# Interface substitutions in an antibody Fv designed against a peptidylprolyl isomerase

The target was a peptidylprolyl isomerase from Dothideomycetes.

Target sequence (residues cited without a prefix): MGVEKQTINPGNGADKPKKGDDVTMEYTGYLFDSSAKDNKGKKFDSSVGRADFITKIGLGRVIKGWDEGILGNASQEGMSLGEKATLTISSDYGYGSRGFPGHIPPNSSLVFDVELKAINGKTA

Starting Fv (heavy chain H: and light chain L:, each numbered sequentially): VH: QVELVQSGAEVKKPGESLKISCKGSGYTDYGNLTGWVRQAPGKGLEWMGIISTGSSYVRYSPSFQGQVTISADKSISTAYLQWSSLKASDTAMYYCARHKSIISPQIMVYWGQGTLVTVSS VL: DIALTQPASVSGSPGQSITISCTGTSSDIGDGYFVSWYQQHPGKAPKLMIYEDSIRPSGVSNRFSGSKSGNTASLTISGLQAEDEADYYCSSDDRWDITMVFGGGTKLTVL

In silico complex, binder last:
Amino acid sequence: MGVEKQTINPGNGADKPKKGDDVTMEYTGYLFDSSAKDNKGKKFDSSVGRADFITKIGLGRVIKGWDEGILGNASQEGMSLGEKATLTISSDYGYGSRGFPGHIPPNSSLVFDVELKAINGKTA
Amino acid sequence: QVELVQSGAEVKKPGESLKISCKGSGYTDYGNLTGWVRQAPGKGLEWMGIISTGSSYVRYSPSFQGQVTISADKSISTAYLQWSSLKASDTAMYYCARHKSIISPQIMVYWGQGTLVTVSS
Amino acid sequence: DIALTQPASVSGSPGQSITISCTGTSSDIGDGYFVSWYQQHPGKAPKLMIYEDSIRPSGVSNRFSGSKSGNTASLTISGLQAEDEADYYCSSDDRWDITMVFGGGTKLTVL
């Protein structure tokens, strides 16, 4: 239960976001599907081809899997500037039993490909 | 570049039906959430509701529940706002707006140019 | 029954800073809610100026800043310019229920 981060491309290792920072993310989100390649089922959202997604991190303004995947937790390091990663997120760290009608069914696990493109406007 | 193009201005009489459109272009259809906003002459903005692309899911403002129908046709990236019987009080500018994402669904980033609807005898 | 209260008008002189307030109840603006600000010039569609209380979208001047404390959100415009004369709307939404509401709007006059 929670979030597991798998690094695809390392970042610079030095610049890591802190709670309350503005992070700029590129992402693609999929429903978790163990029968699909890399567990990537139906795509439900993506910032690719649009403006990058900017949010304050660690404040519960996004799903918990993002807050803890990007900042890190006791079990894993957070992302560094320029890092690309895959976040696998259990439903309780996602949209829970409510889901998001029309997009995410109740109790769905999620897979996100993410890239940390900026911290407080600083790019890699 | 995302662009939202709304159908042209309408002049109608009370009791007539109307369906106005908001067509998106310039990117893929993933996660598209289209909202509708009303602005009566000289008045402020009023959120009417939101629809997810290709879904039967529609969320209405309580003030507009049962007053209008919001629908979409995913195959042409178009959302619709529809009245079965117009009233003079429906005279307003109607904007569509594309929301940022289901992660931030209430942030209206891209706006159409507006459709003026005039309902008078 | 969500209501966001804004002053009907504010004014300032070029080069000054002004602040537009947006006040609701704790169930309208408190923790877990997002506040956004929109600018609207006459005859034009609204433009997103601030979201998530304080984030500026790309292309919005750093003269615009947002903050939120308790049940009051604020839009501050520094270095006031004639083109800032417009109507300004706050909005608030429930993070988990996708409903939202706009404030009544504030007319900014640059004197």

All structures and effects on binding described here were predicted by computation, and none was measured experimentally.

## 1. H:Tyr57 and L:Glu52

The first step changed H:tyrosine 57 to phenylalanine and L:glutamate 52 to tyrosine, and ranked lower than its parent, the starting design. H:Tyr57 had rested against Pro101, while L:Glu52 had hydrogen-bonded to Thr55 and the Lys56 backbone. A bulky ring may have suited that polar site poorly, but the variant could not be placed reliably and neither substitution could be singled out.

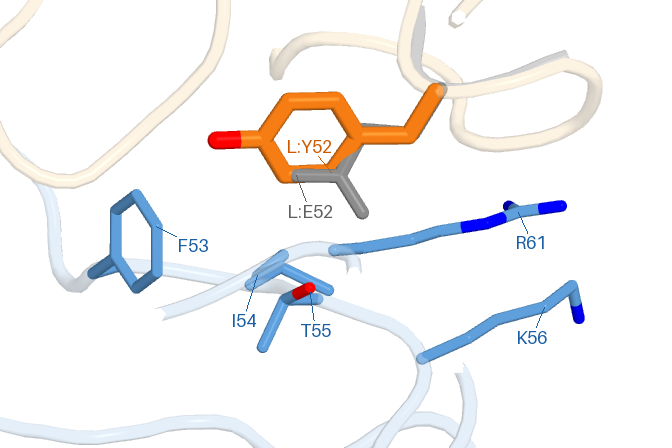
L:glutamate 52 to tyrosine near Thr55, Lys56 and Arg61, with the old side chain gray, the new one orange and target residues blue. The close-ups each come from a single predicted structure, whose polar contacts are dashed; the text follows the consensus of the predictions, so the two can differ.

## 2. H:Ile102 and L:Asp53

With H:isoleucine 102 changed to serine and L:aspartate 53 to glutamine, predicted affinity was far lower. In the parent, H:Ile102 lay among Phe44, Asp45, Phe100, His103 and Ile104, and L:Asp53 formed a salt bridge with Arg61. No dependable pose emerged, but serine would probably underfill this largely hydrophobic pocket, and neutral glutamine cannot form an ion pair.

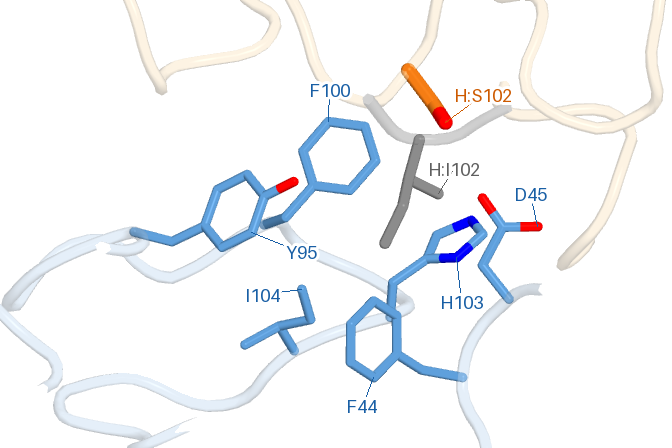
H:isoleucine 102 to serine among Phe44, Tyr95, Phe100, His103 and Ile104.

## 3. L:Asp53 and L:Asp97

Changing L:aspartate 53 to glutamine and L:aspartate 97 to glutamine was expected to hurt binding. Each removed a negative charge near a target arginine: L:Asp53 had paired with Arg61, whereas L:Asp97 had only grazed Arg98. Poorer charge complementarity was a plausible cause, although the new binding geometry was uncertain.

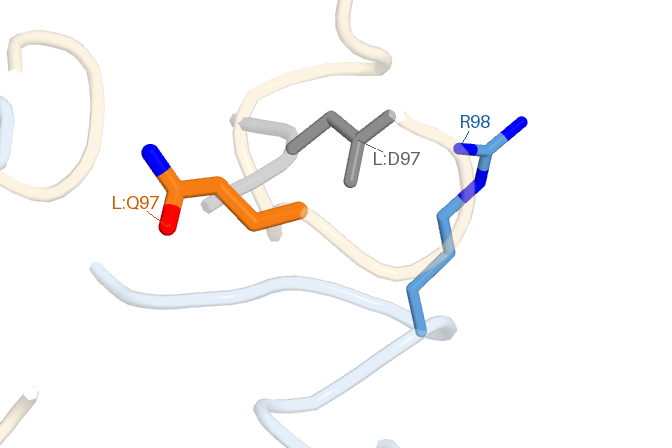
L:aspartate 97 to glutamine beside Arg98.

## 4. H:Tyr57 and H:Ser101

The pairing of H:tyrosine 57 to arginine with H:serine 101 to lysine was far inferior by the score. The original residues had supplied a ring against Pro101 and a hydrogen bond to Tyr27, respectively. Long, cationic side chains may have fitted poorly, especially in the space of a small serine, but there was no trustworthy model of the complex to confirm this.

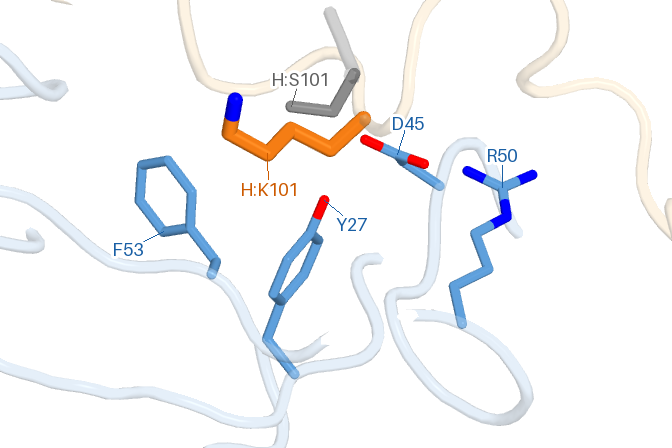
H:serine 101 to lysine with Tyr27, Asp45, Arg50 and Phe53.

## 5. L:Tyr51 and L:Ile55

This step took L:tyrosine 51 to methionine and L:isoleucine 55 to lysine, and ranked far lower, leaving the starting design as parent. The framework residue L:Tyr51 had touched Ile54 and hydrogen-bonded to its backbone, and L:Ile55 had lain along the strand from Ile54 to Lys56. Methionine lacks the hydroxyl, and lysine could be repelled by Lys56; both explanations remained tentative because the variant's pose was unresolved.

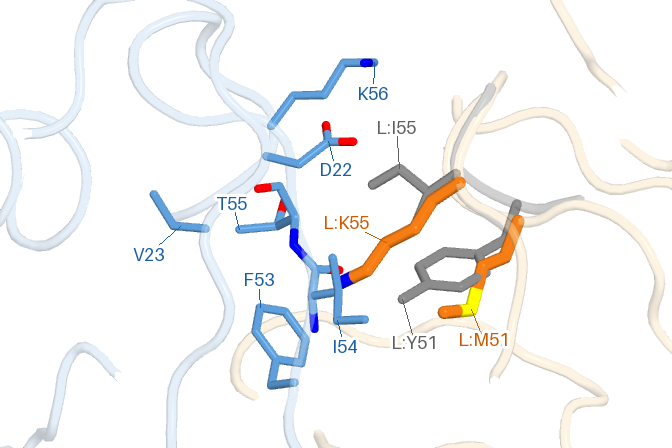
L:tyrosine 51 to methionine and L:isoleucine 55 to lysine, overlaid on the parent's pose near Asp22, Ile54, Thr55 and Lys56.

## 6. H:Lys100 and L:Arg95

Changing H:lysine 100 to tryptophan and L:arginine 95 to glutamate gave far higher predicted affinity, and the variant became the parent. H:Trp100 kept the lysine's backbone hydrogen bond to Arg50 and its contact with Phe53. It also hydrogen-bonded to Tyr27 and packed against Ser47, Arg50 and Ala51, suggesting that a broad ring with a polar donor suited this partly aromatic, partly polar surface.

L:Glu95 lost the arginine's hydrogen bonds to the Gly60 and Val62 backbones but stayed against Arg61, where a negative charge may have been more compatible. Elsewhere, H:Ser101 gained a hydrogen bond to Asp45, H:Ile102 traded packing against Asp45 for Tyr95, and L:Trp96 lost its backbone hydrogen bond to Arg98. The benefit could not be divided between the two substitutions.

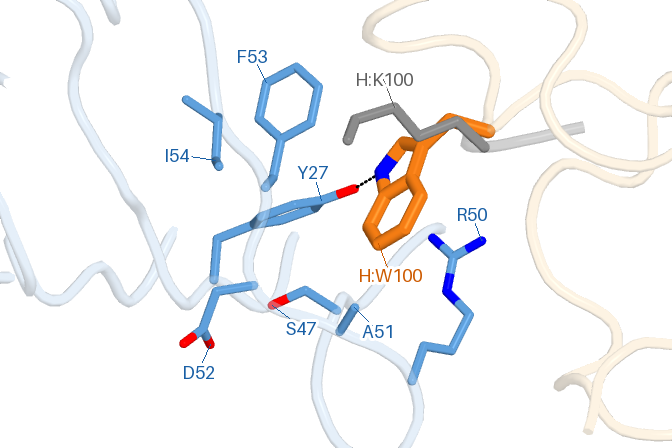
H:lysine 100 to tryptophan among Tyr27, Ser47, Arg50, Ala51 and Phe53.

## 7. H:Ile103 and L:Ile29

The variant combining H:isoleucine 103 to leucine with L:isoleucine 29 to valine ranked higher, and both substitutions were carried forward. H:Leu103 retained contact with Phe53 and Trp66, gave up Phe112, and reached Tyr27 and Val62. Its different branching may have matched this hydrophobic cavity more closely. Neither L:Ile29 nor L:Val29 touched the target consistently, though an indirect contribution could not be excluded.

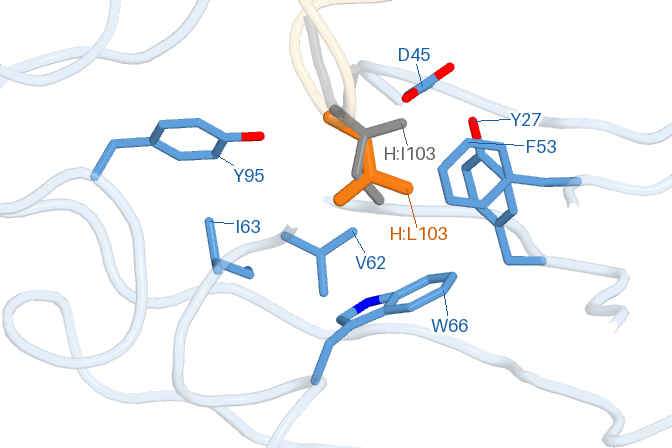
H:isoleucine 103 to leucine with Tyr27, Phe53, Val62 and Trp66.

## 8. H:Trp100 and H:Ile102

Taking H:tryptophan 100 to threonine and H:isoleucine 102 to serine was expected to hurt binding severely. H:Thr100 hydrogen-bonded to Arg50 but lacked the ring's packing and its bond to Tyr27. H:Ser102 bonded to Asp45 and still touched Phe100, yet no longer packed against Phe44, Tyr95, His103 or Ile104. Their neighbours also suffered, with H:Ser101 losing its bond to Asp45 and H:Leu103 its contact with Val62. New hydrogen bonds apparently could not compensate for the lost hydrophobic burial.

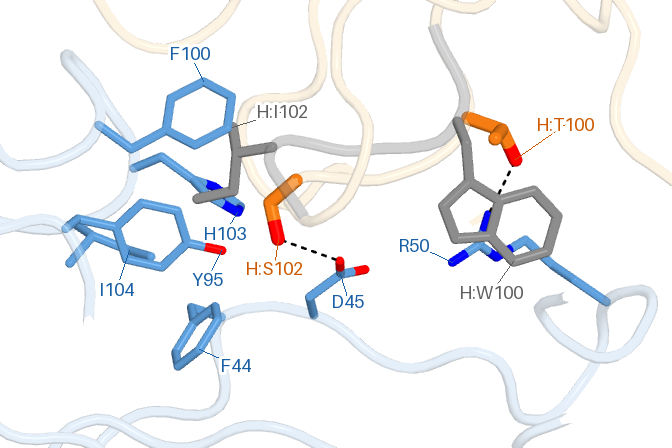
H:tryptophan 100 to threonine and H:isoleucine 102 to serine near Phe44, Asp45, Arg50, Tyr95 and Phe100.

## 9. H:Gly54 and L:Ile98

Changing H:glycine 54 to lysine and L:isoleucine 98 to phenylalanine made the design inferior by the score. The glycine had scarcely reached Gly102, whereas the lysine sat close to Lys42, probably causing repulsion. H:Ser52 lost its hydrogen bond to the Pro101 backbone, H:Ser55 shifted from Pro101 to Gly102, and H:Trp100 lost Ala51. L:Phe98 simply preserved the existing contact with Phe100.

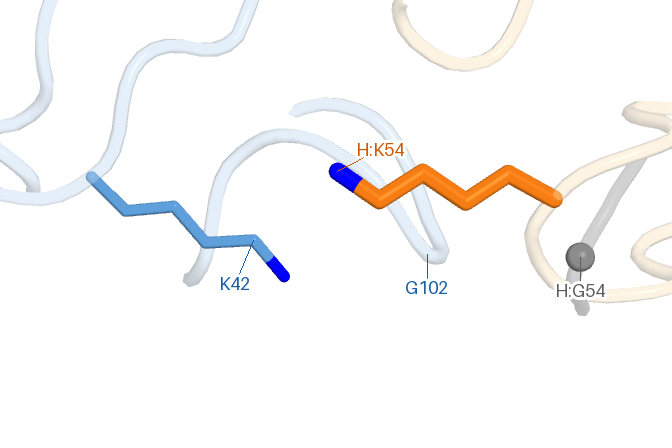
H:glycine 54 to lysine near Lys42 and Gly102, with the parent overlaid on the new pose.

## 10. H:Gly31 and H:Met108

After H:glycine 31 was changed to valine and H:methionine 108 to phenylalanine, the design ranked far below the parent. H:Val31 packed against His103, which the glycine had only brushed, and neither H:Met108 nor H:Phe108 made a lasting target contact. However, H:Trp100 lost its Tyr27 hydrogen bond and Ser47 contact, and H:Leu103 lost Val62. Added bulk at either site may have displaced the CDR-H3 loop that carried them.

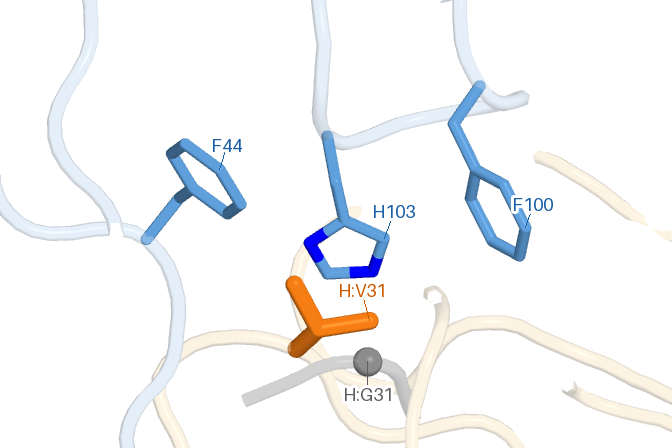
H:glycine 31 to valine beside Phe44, Phe100 and His103.

## 11. H:Trp100 and L:Ile98

This step combined H:tryptophan 100 to threonine with L:isoleucine 98 to phenylalanine, and predicted affinity was much lower. The complex was too uncertain for new contacts to be assigned. Since L:Phe98 had maintained contact with Phe100 in step 9, whereas H:Thr100 had shed the tryptophan's packing in step 8, removal of the indole ring seemed the likelier main cause.

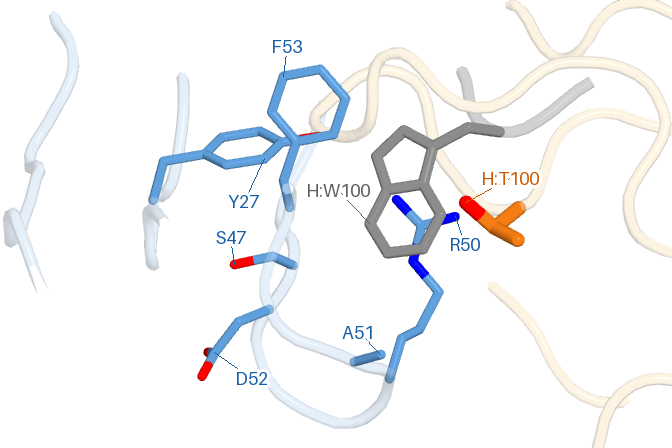
H:tryptophan 100 to threonine, overlaid on the parent's pose with Tyr27, Ser47, Arg50, Ala51 and Phe53.

## 12. H:Thr53 and H:Trp100

Together, H:threonine 53 to isoleucine and H:tryptophan 100 to glutamate were far inferior by the score. H:Glu100 kept the contacts with Arg50 but not those with Tyr27, Ser47, Ala51 or Phe53, suggesting that an opposite charge was no replacement for the ring. H:Ile53 lost the threonine's backbone hydrogen bond to His103, the neighbouring H:Ser52 and H:Ser55 released Pro101, and H:Ile102 no longer packed against Tyr95.

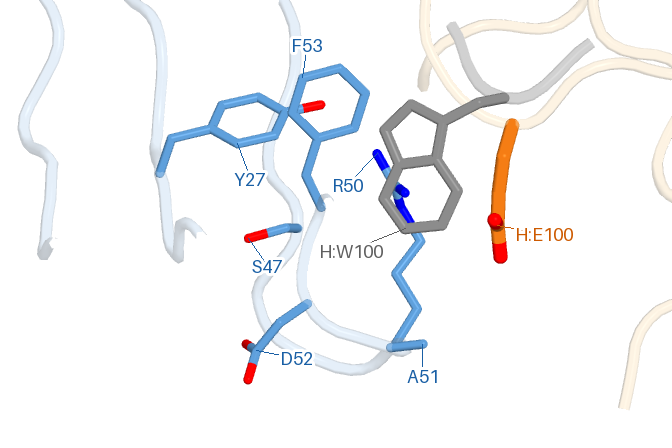
H:tryptophan 100 to glutamate among Tyr27, Ser47, Arg50, Ala51 and Phe53.

## 13. L:Glu52 and L:Asp93

Changing L:glutamate 52 to tyrosine and L:aspartate 93 to arginine was expected to hurt binding greatly. In the parent, both acids formed salt bridges with Arg61. L:Tyr52 still touched Thr55 and Arg61 and bonded to the latter's backbone, but lost the hydrogen bonds to Thr55 and Lys56. L:Arg93 made no stable contact, and H:Gln106 also left Arg61. Dismantling the acidic surroundings of this arginine probably accounted for much of the decline.

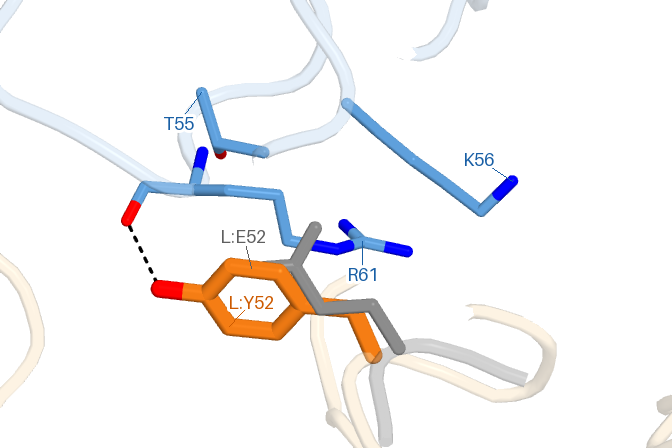
L:glutamate 52 to tyrosine with Thr55, Lys56 and Arg61.

## 14. H:Ser55 and L:Phe34

The substitutions H:serine 55 to methionine and L:phenylalanine 34 to histidine ranked lower than the parent. H:Met55 lost the serine's contact with Pro101, and H:Ser52 its bond to that residue's backbone. The more polar L:His34 kept Arg61 but lost Leu59. Arg61 gained a salt bridge from L:Asp53, yet lay near the like-charged L:Lys68 and lost H:Gln106. These costs appeared to outweigh the added ion pair.

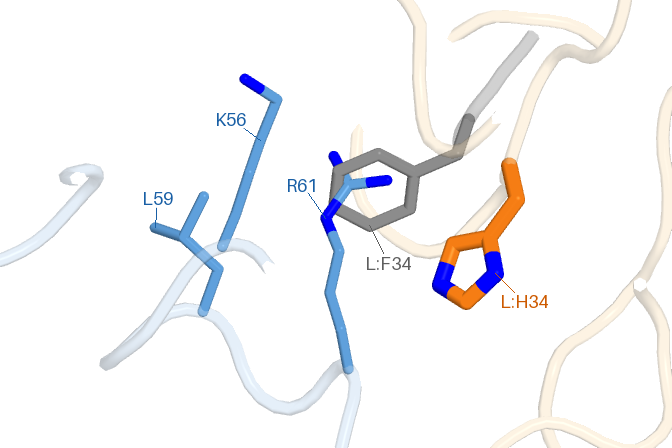
L:phenylalanine 34 to histidine near Lys56, Leu59 and Arg61.

## The resulting design and the target's preferences

The best design was that of step 7, which carried H:Trp100, H:Leu103, L:Val29 and L:Glu95. It ranked far higher than the starting Fv, and its interface was predicted with confidence.

Final Fv: VH: QVELVQSGAEVKKPGESLKISCKGSGYTDYGNLTGWVRQAPGKGLEWMGIISTGSSYVRYSPSFQGQVTISADKSISTAYLQWSSLKASDTAMYYCARHWSILSPQIMVYWGQGTLVTVSS VL: DIALTQPASVSGSPGQSITISCTGTSSDVGDGYFVSWYQQHPGKAPKLMIYEDSIRPSGVSNRFSGSKSGNTASLTISGLQAEDEADYYCSSDDEWDITMVFGGGTKLTVL

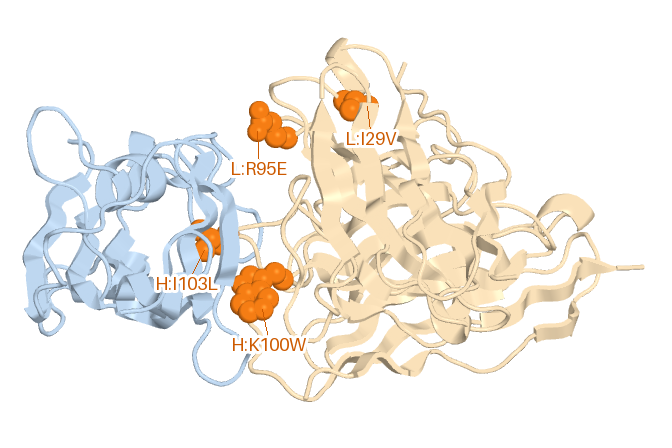
The final complex, with the target pale blue, the binder pale orange and side chains differing from the start as orange spheres.

Because substitutions were made in pairs, the preferences of individual positions remained inferences. The predictions favored a hydrophobic CDR-H3 core: a large aromatic hydrogen-bond donor at H:100 against Tyr27, Arg50 and Phe53, a branched aliphatic residue at H:102 among Phe44, Tyr95 and Phe100, and leucine at H:103 against Val62 and Trp66. Within this core, the small, polar H:Ser101 engaged Asp45.

Around it, they favored acids at L:52 and L:93 to pair with Arg61, and possibly another at L:95. L:Tyr51 and the nonpolar L:Ile55 held the strand from Ile54 to Lys56, L:Phe34 covered Leu59, and the original CDR-H2 residues met Pro101 and His103. The predictions argued against small or charged replacements for the hydrophobic anchors, added bulk at H:31 and H:108 together, and new positive charge near Lys42, Lys56 or Arg61.